Client: What surface does this nanobody cover on its target, a YhcH/YjgK/YiaL family protein from Lentisphaerota?
Target: MIFDTLKNGSIYLPVHPEFKHVFRFLSRKDLSKLALGRHEIGRNGTFAIVQEYLTKDESEGFIECHRKYIDVQYVSSGIEKSGITAKSACTEATKYDKEKDFQKLKGRTDFITLNPSVFAIFFPDDGHMPCITAGKRKSKVRKIVFKIPC
Starting nanobody: QVQLQESGGGLVQAGGSLRLSCATSTHKISLLSLAWFRQAPGKEREFVAVLLPGSESTDYANSVKNRFTISRDNAKNTVYLQMNSLKPEDTAVYYCAADDSSYYYRKKSSYDNWGQGTQVTVSS

Backbone model:
Amino acid sequence: MIFDTLKNGSIYLPVHPEFKHVFRFLSRKDLSKLALGRHEIGRNGTFAIVQEYLTKDESEGFIECHRKYIDVQYVSSGIEKSGITAKSACTEATKYDKEKDFQKLKGRTDFITLNPSVFAIFFPDDGHMPCITAGKRKSKVRKIVFKIPC
Amino acid sequence: QVQLQESGGGLVQAGGSLRLSCATSTHKISLLSLAWFRQAPGKEREFVAVLLPGSESTDYANSVKNRFTISRDNAKNTVYLQMNSLKPEDTAVYYCAADDSSYYYRKKSSYDNWGQGTQVTVSS
């Protein structure tokens, strides 16, 4: 997994050909006004999902992983913490769902804090527990999740 | 797995109103994406409305925007669809859907939990 400040995003352009489209999209001045849901970026099946939600307690969270897509996660408004772990350190909680590109895992995580200054990249071997309340109060979060085919 | 059961469908004249209800088997409906879909004869099941987890944030299909309102009552574990200014093209079977593995989706494939549907018929 990668966790860094947004200003350092260009360091990671060599990691995947589609990352240039991701970081160009994140430089948009209208980012806070994008419609909820899916936005196509690039020509190679890369897309962004704009989401809004209220963060939840850790006890209500679950660890997830993906196989078809790399996740780039950016919180454009609000604050959350995301559980992080290696998939190899977890057991399977559900079978892999091909249509959703989704599987729940069971295990322990460490946490990182997502806010507008940072981003995270989760590869298929990474487990993550998103949308967790970072402070004393639940936060309304606007998040952009990029799905990059791998 | 969440069990869902729709009610409140029926026959109504164009311009009329109807409220659909969806009873859920969970006391934690605020943690779910809650959606309504509809299926007209010979067509694919299409998105109508969604209410996002933990918030009052909603989204609507363009064809129902400003006429339909999705809401929930956490105390009653129930999702509602208030349908106003009904048109004959709103005639369909209406399905309630829920999912905990996704935050916001307009696609039927994003939902693991579905009700059996309730028929809404709008006469001209």

Consultant: It covers several strands, neighbouring loops and a bit of helix. All structures and outcomes here are computed, not measured. Numbering is sequential along each chain, not an antibody scheme. Swapped residues are the binder's; those they contact are the target's.

Client: The first trial changes Ser55 to Ile, Tyr103 to Phe and Tyr104 to Asn. Ser55 grazes target Tyr53 and Leu54, Tyr103 meets Gln51, Tyr53 and Cys131, and Tyr104 meets Leu36 and Gly37. Does binding match the start?

Consultant: It is predicted to fall far short. No reliable pose emerges, so the cause is unclear.

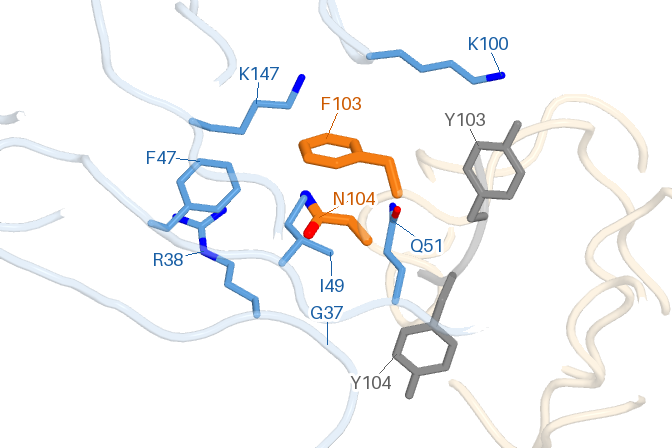
Tyr103 to Phe and Tyr104 to Asn, overlaid on the earlier pose near Gly37 and Gln51, with old side chains gray, new ones orange and target residues blue. Only one of the repeated predictions is pictured each time, with dashes for its possible hydrogen bonds; only those that persist from model to model count as bonds in the text.

Client: Do Leu52 to Val, Ser55 to Asp and Tyr111 to Asp leave binding unchanged? Leu52 rests on target Glu52; Tyr111 brushes Lys100.

Consultant: No, predicted binding drops sharply, with no dependable placement. Asp55 might repel target Glu52.

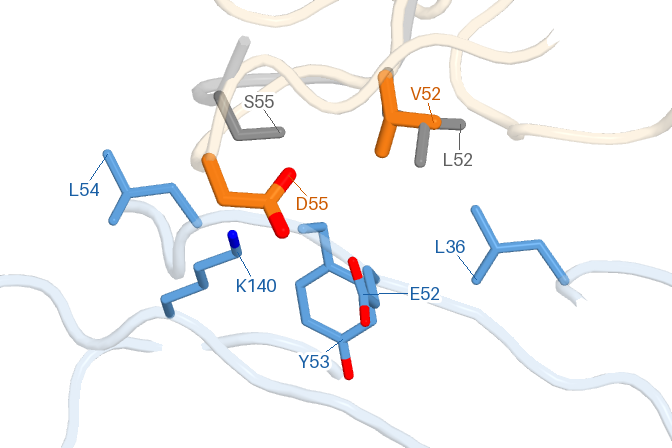
Ser55 to Asp and Leu52 to Val, overlaid near target Glu52 and Tyr53.

Client: Could Leu52 to Ile, Tyr103 to His and Tyr111 to His, from those same contacts, weaken the interaction?

Consultant: Yes, greatly, in the prediction. The pose is again uncertain, so the starting design remains the current lead.

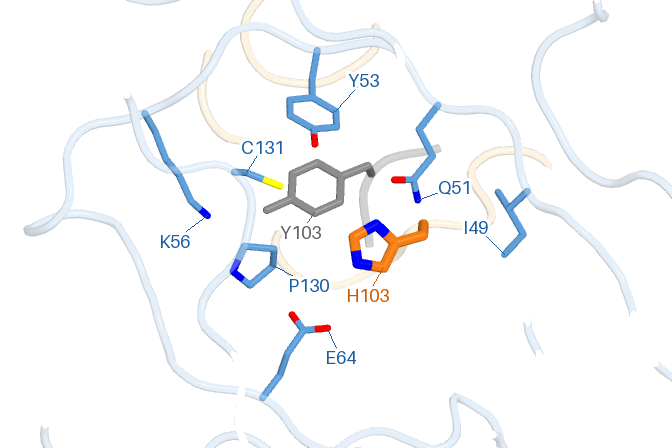
Tyr103 to His, overlaid near target Gln51 and Tyr53.

Client: Are Ser33 to Thr, Ser102 to Met and Lys108 to Arg worth keeping? None of the originals steadily touches the target.

Consultant: Yes, predicted binding improves greatly, making this the current lead. Met102, in CDR3, lies against target Gln51 and Tyr53, while Tyr103 shifts toward Lys147. Thr33 and Arg108 make no steady contact, so methionine's added packing is plausible, though not isolated here.

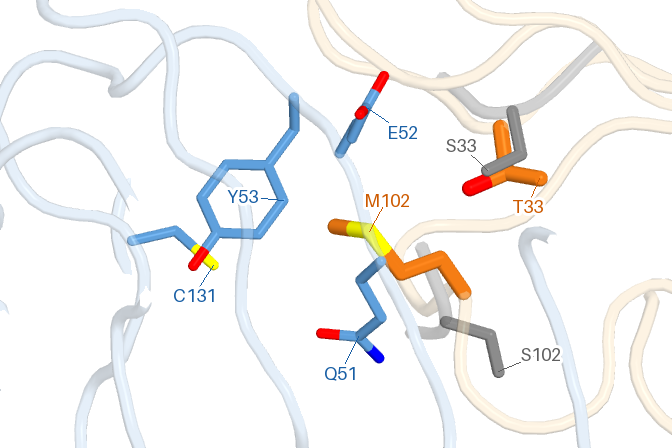
Ser102 to Met and Ser33 to Thr, with target Gln51 and Tyr53.

Client: Tell me what Leu52 to Gly, Met102 to Ser and Tyr103 to Gln do to affinity. Besides the contacts described, Tyr103 now hydrogen-bonds to target Glu64 and packs against Ile49, His66, Phe102, Val145 and Lys147.

Consultant: They lower predicted affinity steeply. Gly52 and Gln103 only skim the surface, and Ser102 makes a backbone hydrogen bond to Gln51. Shrinking three side chains together probably costs too much packing.

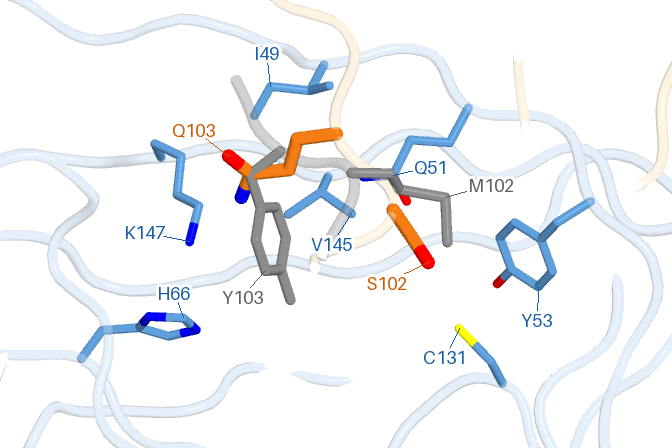
Tyr103 to Gln and Met102 to Ser, with target Ile49, Gln51 and Lys147.

Client: Is Tyr103 to Ile alone, in that same niche, the better binder?

Consultant: No, it is predicted worse. Isoleucine keeps only target Ile49 and Lys147, perhaps because it lacks reach and a hydrogen-bonding tip.

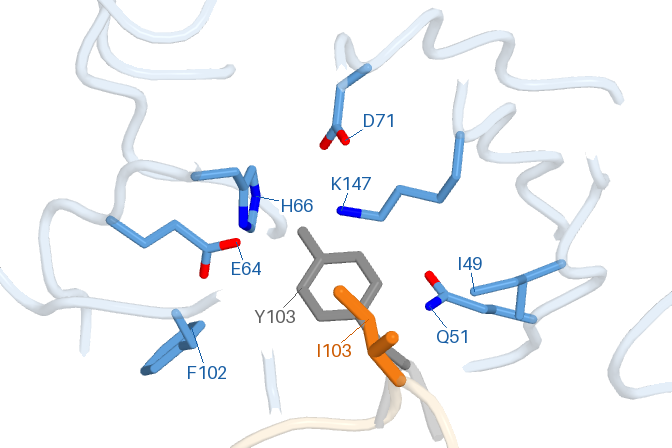
Tyr103 to Ile, with target Ile49, Glu64 and Lys147.

Client: How do Gly54 to Ile, Ser57 to Ala and Asp99 to Pro compare with the current lead? Gly54 grazes target Leu54, Ser57 hydrogen-bonds to Glu52, and Asp99 forms a salt bridge with Lys100.

Consultant: Predicted binding falls far short, without a trustworthy pose. Removing two polar partners could be responsible, as could stiffening the loops.

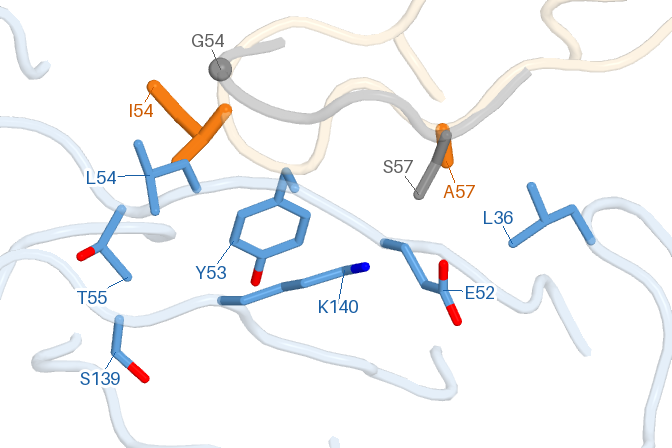
Ser57 to Ala and Gly54 to Ile, overlaid near target Glu52 and Leu54.

Client: Do Pro53 to Leu, Tyr103 to Gln and Tyr105 to Trp leave binding unchanged? Pro53 shares a backbone hydrogen bond with target Leu54, Tyr103 fills its niche, and Tyr105 touches Gly37.

Consultant: No, predicted binding rises, and this becomes the current lead. Leu53 keeps the bond and adds target Tyr53 and Cys131. Gln103 hydrogen-bonds to Lys147, and Trp105 covers Leu36, Gly37 and Ile49. Its broad ring may suit that hydrophobic patch, but the credit is shared.

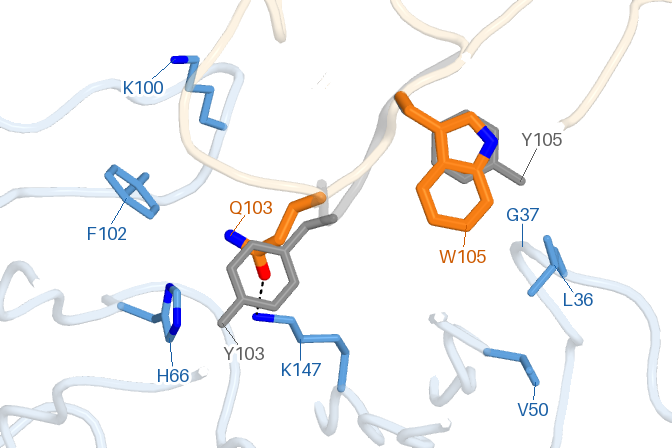
Tyr103 to Gln and Tyr105 to Trp, with target Leu36, Gly37 and Lys147.

Client: Could Met102 to Ala, Tyr111 to Met and Asp112 to Phe weaken things? Met102 rests on target Tyr53, Tyr111 brushes Lys100, and Asp112 pairs with Lys100 near Asp97.

Consultant: Yes, a large loss is predicted. Ala102 still touches Tyr53 and Met111 still brushes Lys100, but Phe112 makes no steady contact. Losing that salt bridge and binder Gln103's bond to Lys147 may contribute.

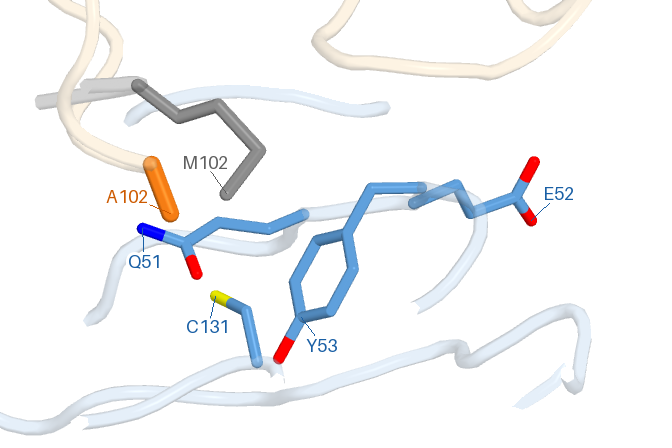
Met102 to Ala, with target Gln51 and Tyr53.

Client: Are Leu31 to Asn, Leu53 to Tyr and Gln103 to Leu worth adopting? Leu31 lies against target Lys56 and Glu60, Leu53 bonds to Leu54, and Gln103 to Lys147.

Consultant: No, predicted binding declines sharply. Asn31 hydrogen-bonds to Glu60, but positions 53 and 103 lose their bonds, which may outweigh that gain.

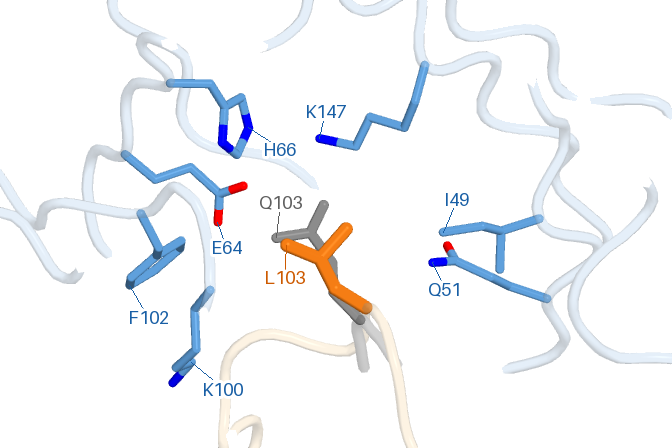
Gln103 to Leu, with target Ile49, His66 and Lys147.

Client: What does Ser55 to Thr do to affinity? The serine sits against target Tyr53.

Consultant: It lowers predicted affinity. Threonine touches both Tyr53 and Leu54, so the contacts do not explain the drop.

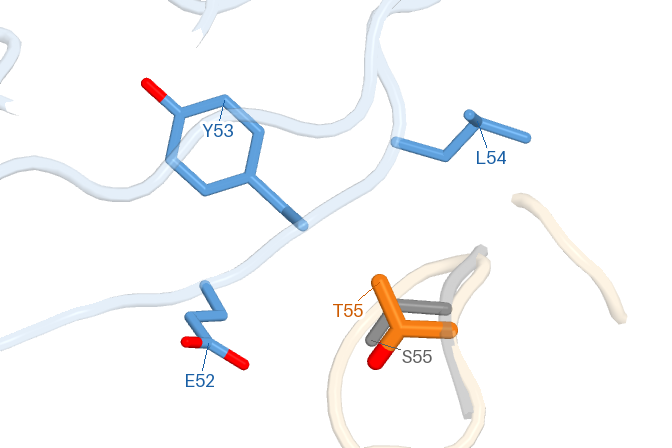
Ser55 to Thr, with target Tyr53 and Leu54.

Client: Is Leu31 to Ile, beside target Lys56 and Glu60, the better binder?

Consultant: No, it is predicted much worse. Ile31 leaves Glu60 for Tyr53 and Cys131. Binder Lys28 loses its salt bridge to Glu60, and binder Leu53 its backbone bond. Branching nearer the backbone may displace CDR1 and disturb CDR2.

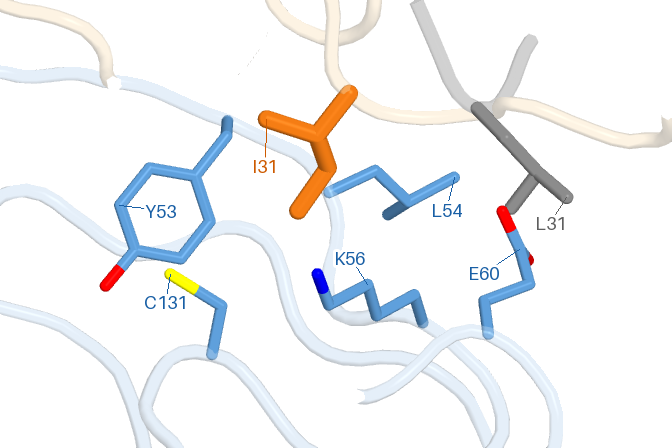
Leu31 to Ile, with target Tyr53, Lys56 and Glu60.

Client: How do Leu53 to Tyr, Gln103 to Pro and Ser110 to Tyr compare? The first two bond to target Leu54 and Lys147; Ser110 grazes Lys100.

Consultant: They fall far short in predicted binding. Tyr110 gains hydrogen bonds with Glu99 and Lys100, apparently too little to offset losing both original bonds.

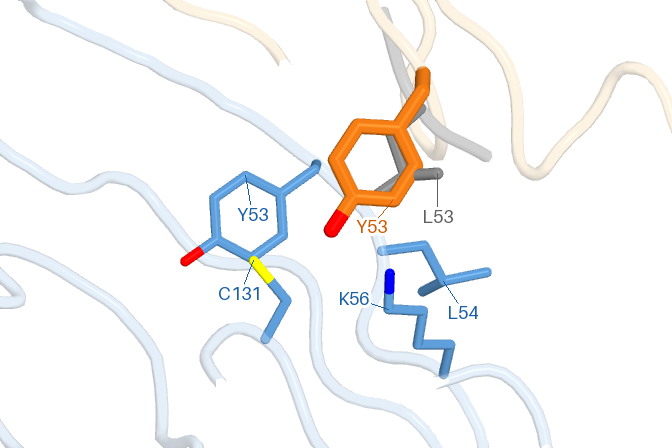
Leu53 to Tyr, with target Tyr53 and Leu54.

Client: Does Leu53 to Pro leave binding unchanged? Leucine touches target Tyr53 and Cys131 and bonds to Leu54.

Consultant: No, predicted binding goes up, making this the current lead. Proline gives up the packing but keeps the bond, perhaps holding CDR2 in shape for it. The earlier gain therefore seems to come from Gln103, Trp105 or both.

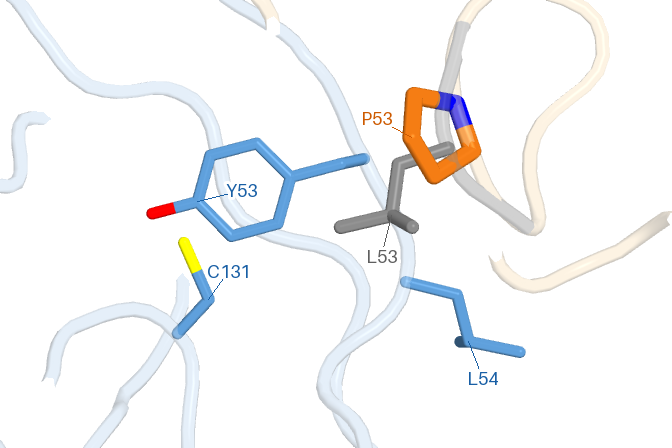
Leu53 to Pro, with target Tyr53, Leu54 and Cys131.

Client: Could Pro53 to Arg, at that bond to target Leu54, weaken the interaction?

Consultant: Yes, a severe weakening is expected. The bond disappears, as does binder Ser57's to Glu52. Arginine sits near target Lys56, so repulsion probably contributes.

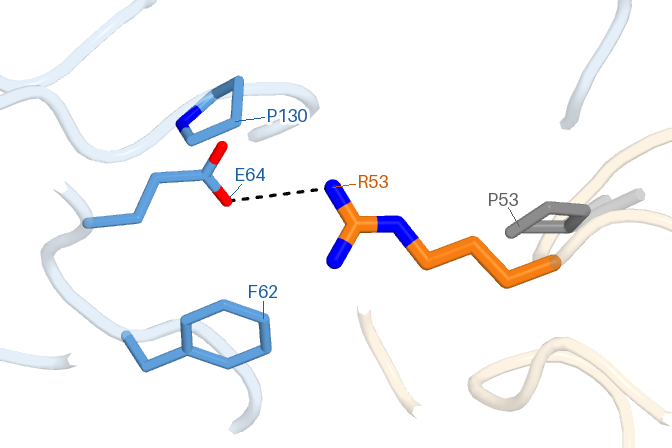
Pro53 to Arg, with the old binder overlaid on the new pose, near target Phe62, Glu64 and Pro130.

Client: Is Ser57 to Glu worth keeping? Serine hydrogen-bonds to target Glu52.

Consultant: No, predicted binding declines steeply. Glu57 gains a salt bridge with target Lys140, but presses against Glu52, likely trading a hydrogen bond for repulsion.

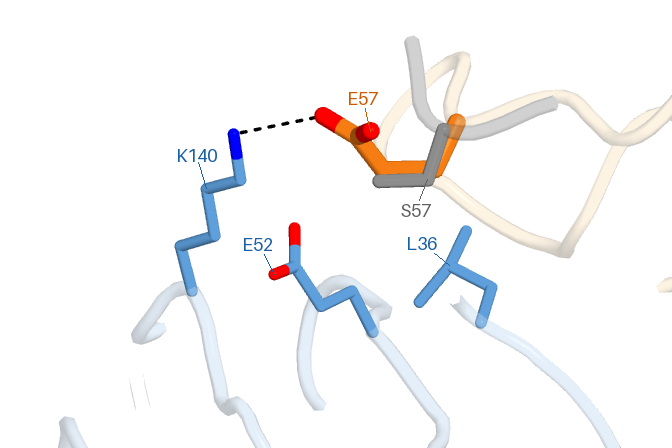
Ser57 to Glu, with target Glu52 and Lys140.

Client: What does Met102 to Ser do to affinity? Methionine rests on target Tyr53, its backbone bonded to Gln51.

Consultant: It lowers predicted affinity. Serine holds no steady contact, and binder Gln103 and Tyr104 let go of target Lys100. Methionine's length seems to steady CDR3.

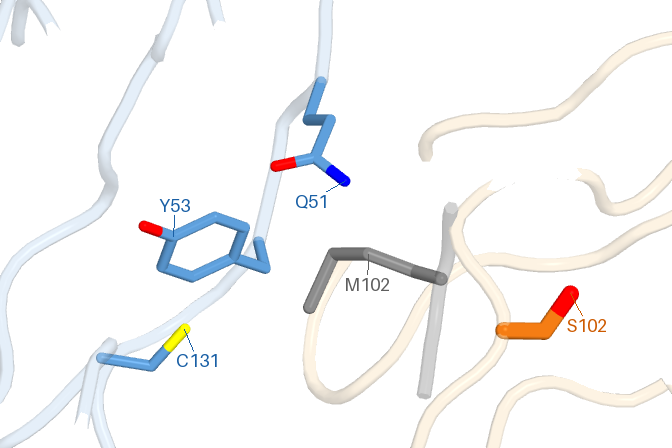
Met102 to Ser, with target Gln51 and Tyr53.

Client: Do Leu31 to Asn, Ser57 to Phe and Met102 to Ser make a better binder? The originals meet target Lys56 and Glu60, Glu52, and Gln51 and Tyr53, respectively.

Consultant: No, it is predicted far worse, with no credible pose. Disturbing all three CDRs together may leave too little to hold it.

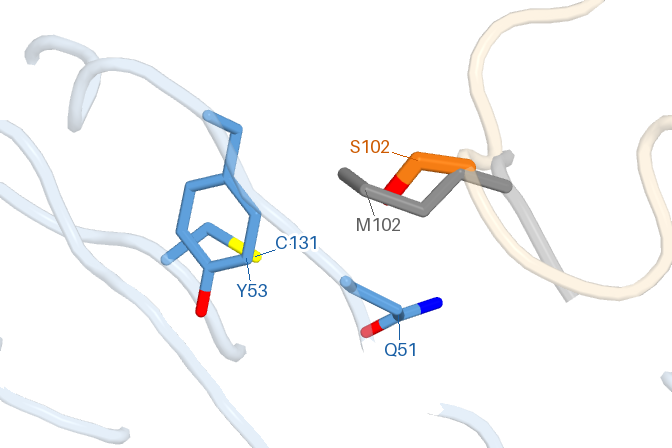
Met102 to Ser, with target Gln51, Tyr53 and Cys131.

Client: Which design is best overall?

Consultant: The lead with Pro53 restored, predicted to bind far better than the start. It carries Ser33 to Thr, Ser102 to Met, Tyr103 to Gln, Tyr105 to Trp and Lys108 to Arg.
Final sequence: QVQLQESGGGLVQAGGSLRLSCATSTHKISLLTLAWFRQAPGKEREFVAVLLPGSESTDYANSVKNRFTISRDNAKNTVYLQMNSLKPEDTAVYYCAADDSMQYWRKRSSYDNWGQGTQVTVSS

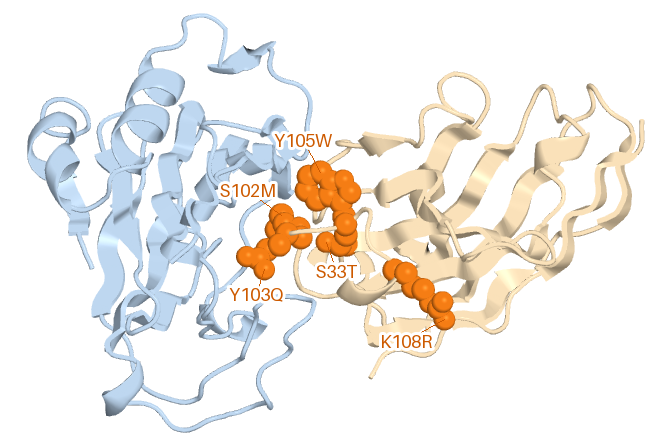
The final complex, target pale blue and binder pale orange, with changed side chains as orange spheres.

Client: What does this target want from a binder?

Consultant: The predictions favor Leu31 against target Lys56 and Glu60, Pro53 for the backbone bond to Leu54, and serines at 55 and 57 beside Tyr53 and Glu52. In CDR3 they favor long, hydrophobic Met102 on target Tyr53 and, as a pair, polar Gln103 reaching Lys147 with aromatic Trp105 over Leu36 and Ile49. Binder Asp99, Asp100 and Asp112 pair with target Lys100 and Lys104, though none is tested alone.

They disfavor branching next to the backbone at binder positions 31, 55 and 103, positive charge at 53, negative charge at 57 and a small side chain at 102. Extra contacts seldom seem to repay a broken hydrogen bond.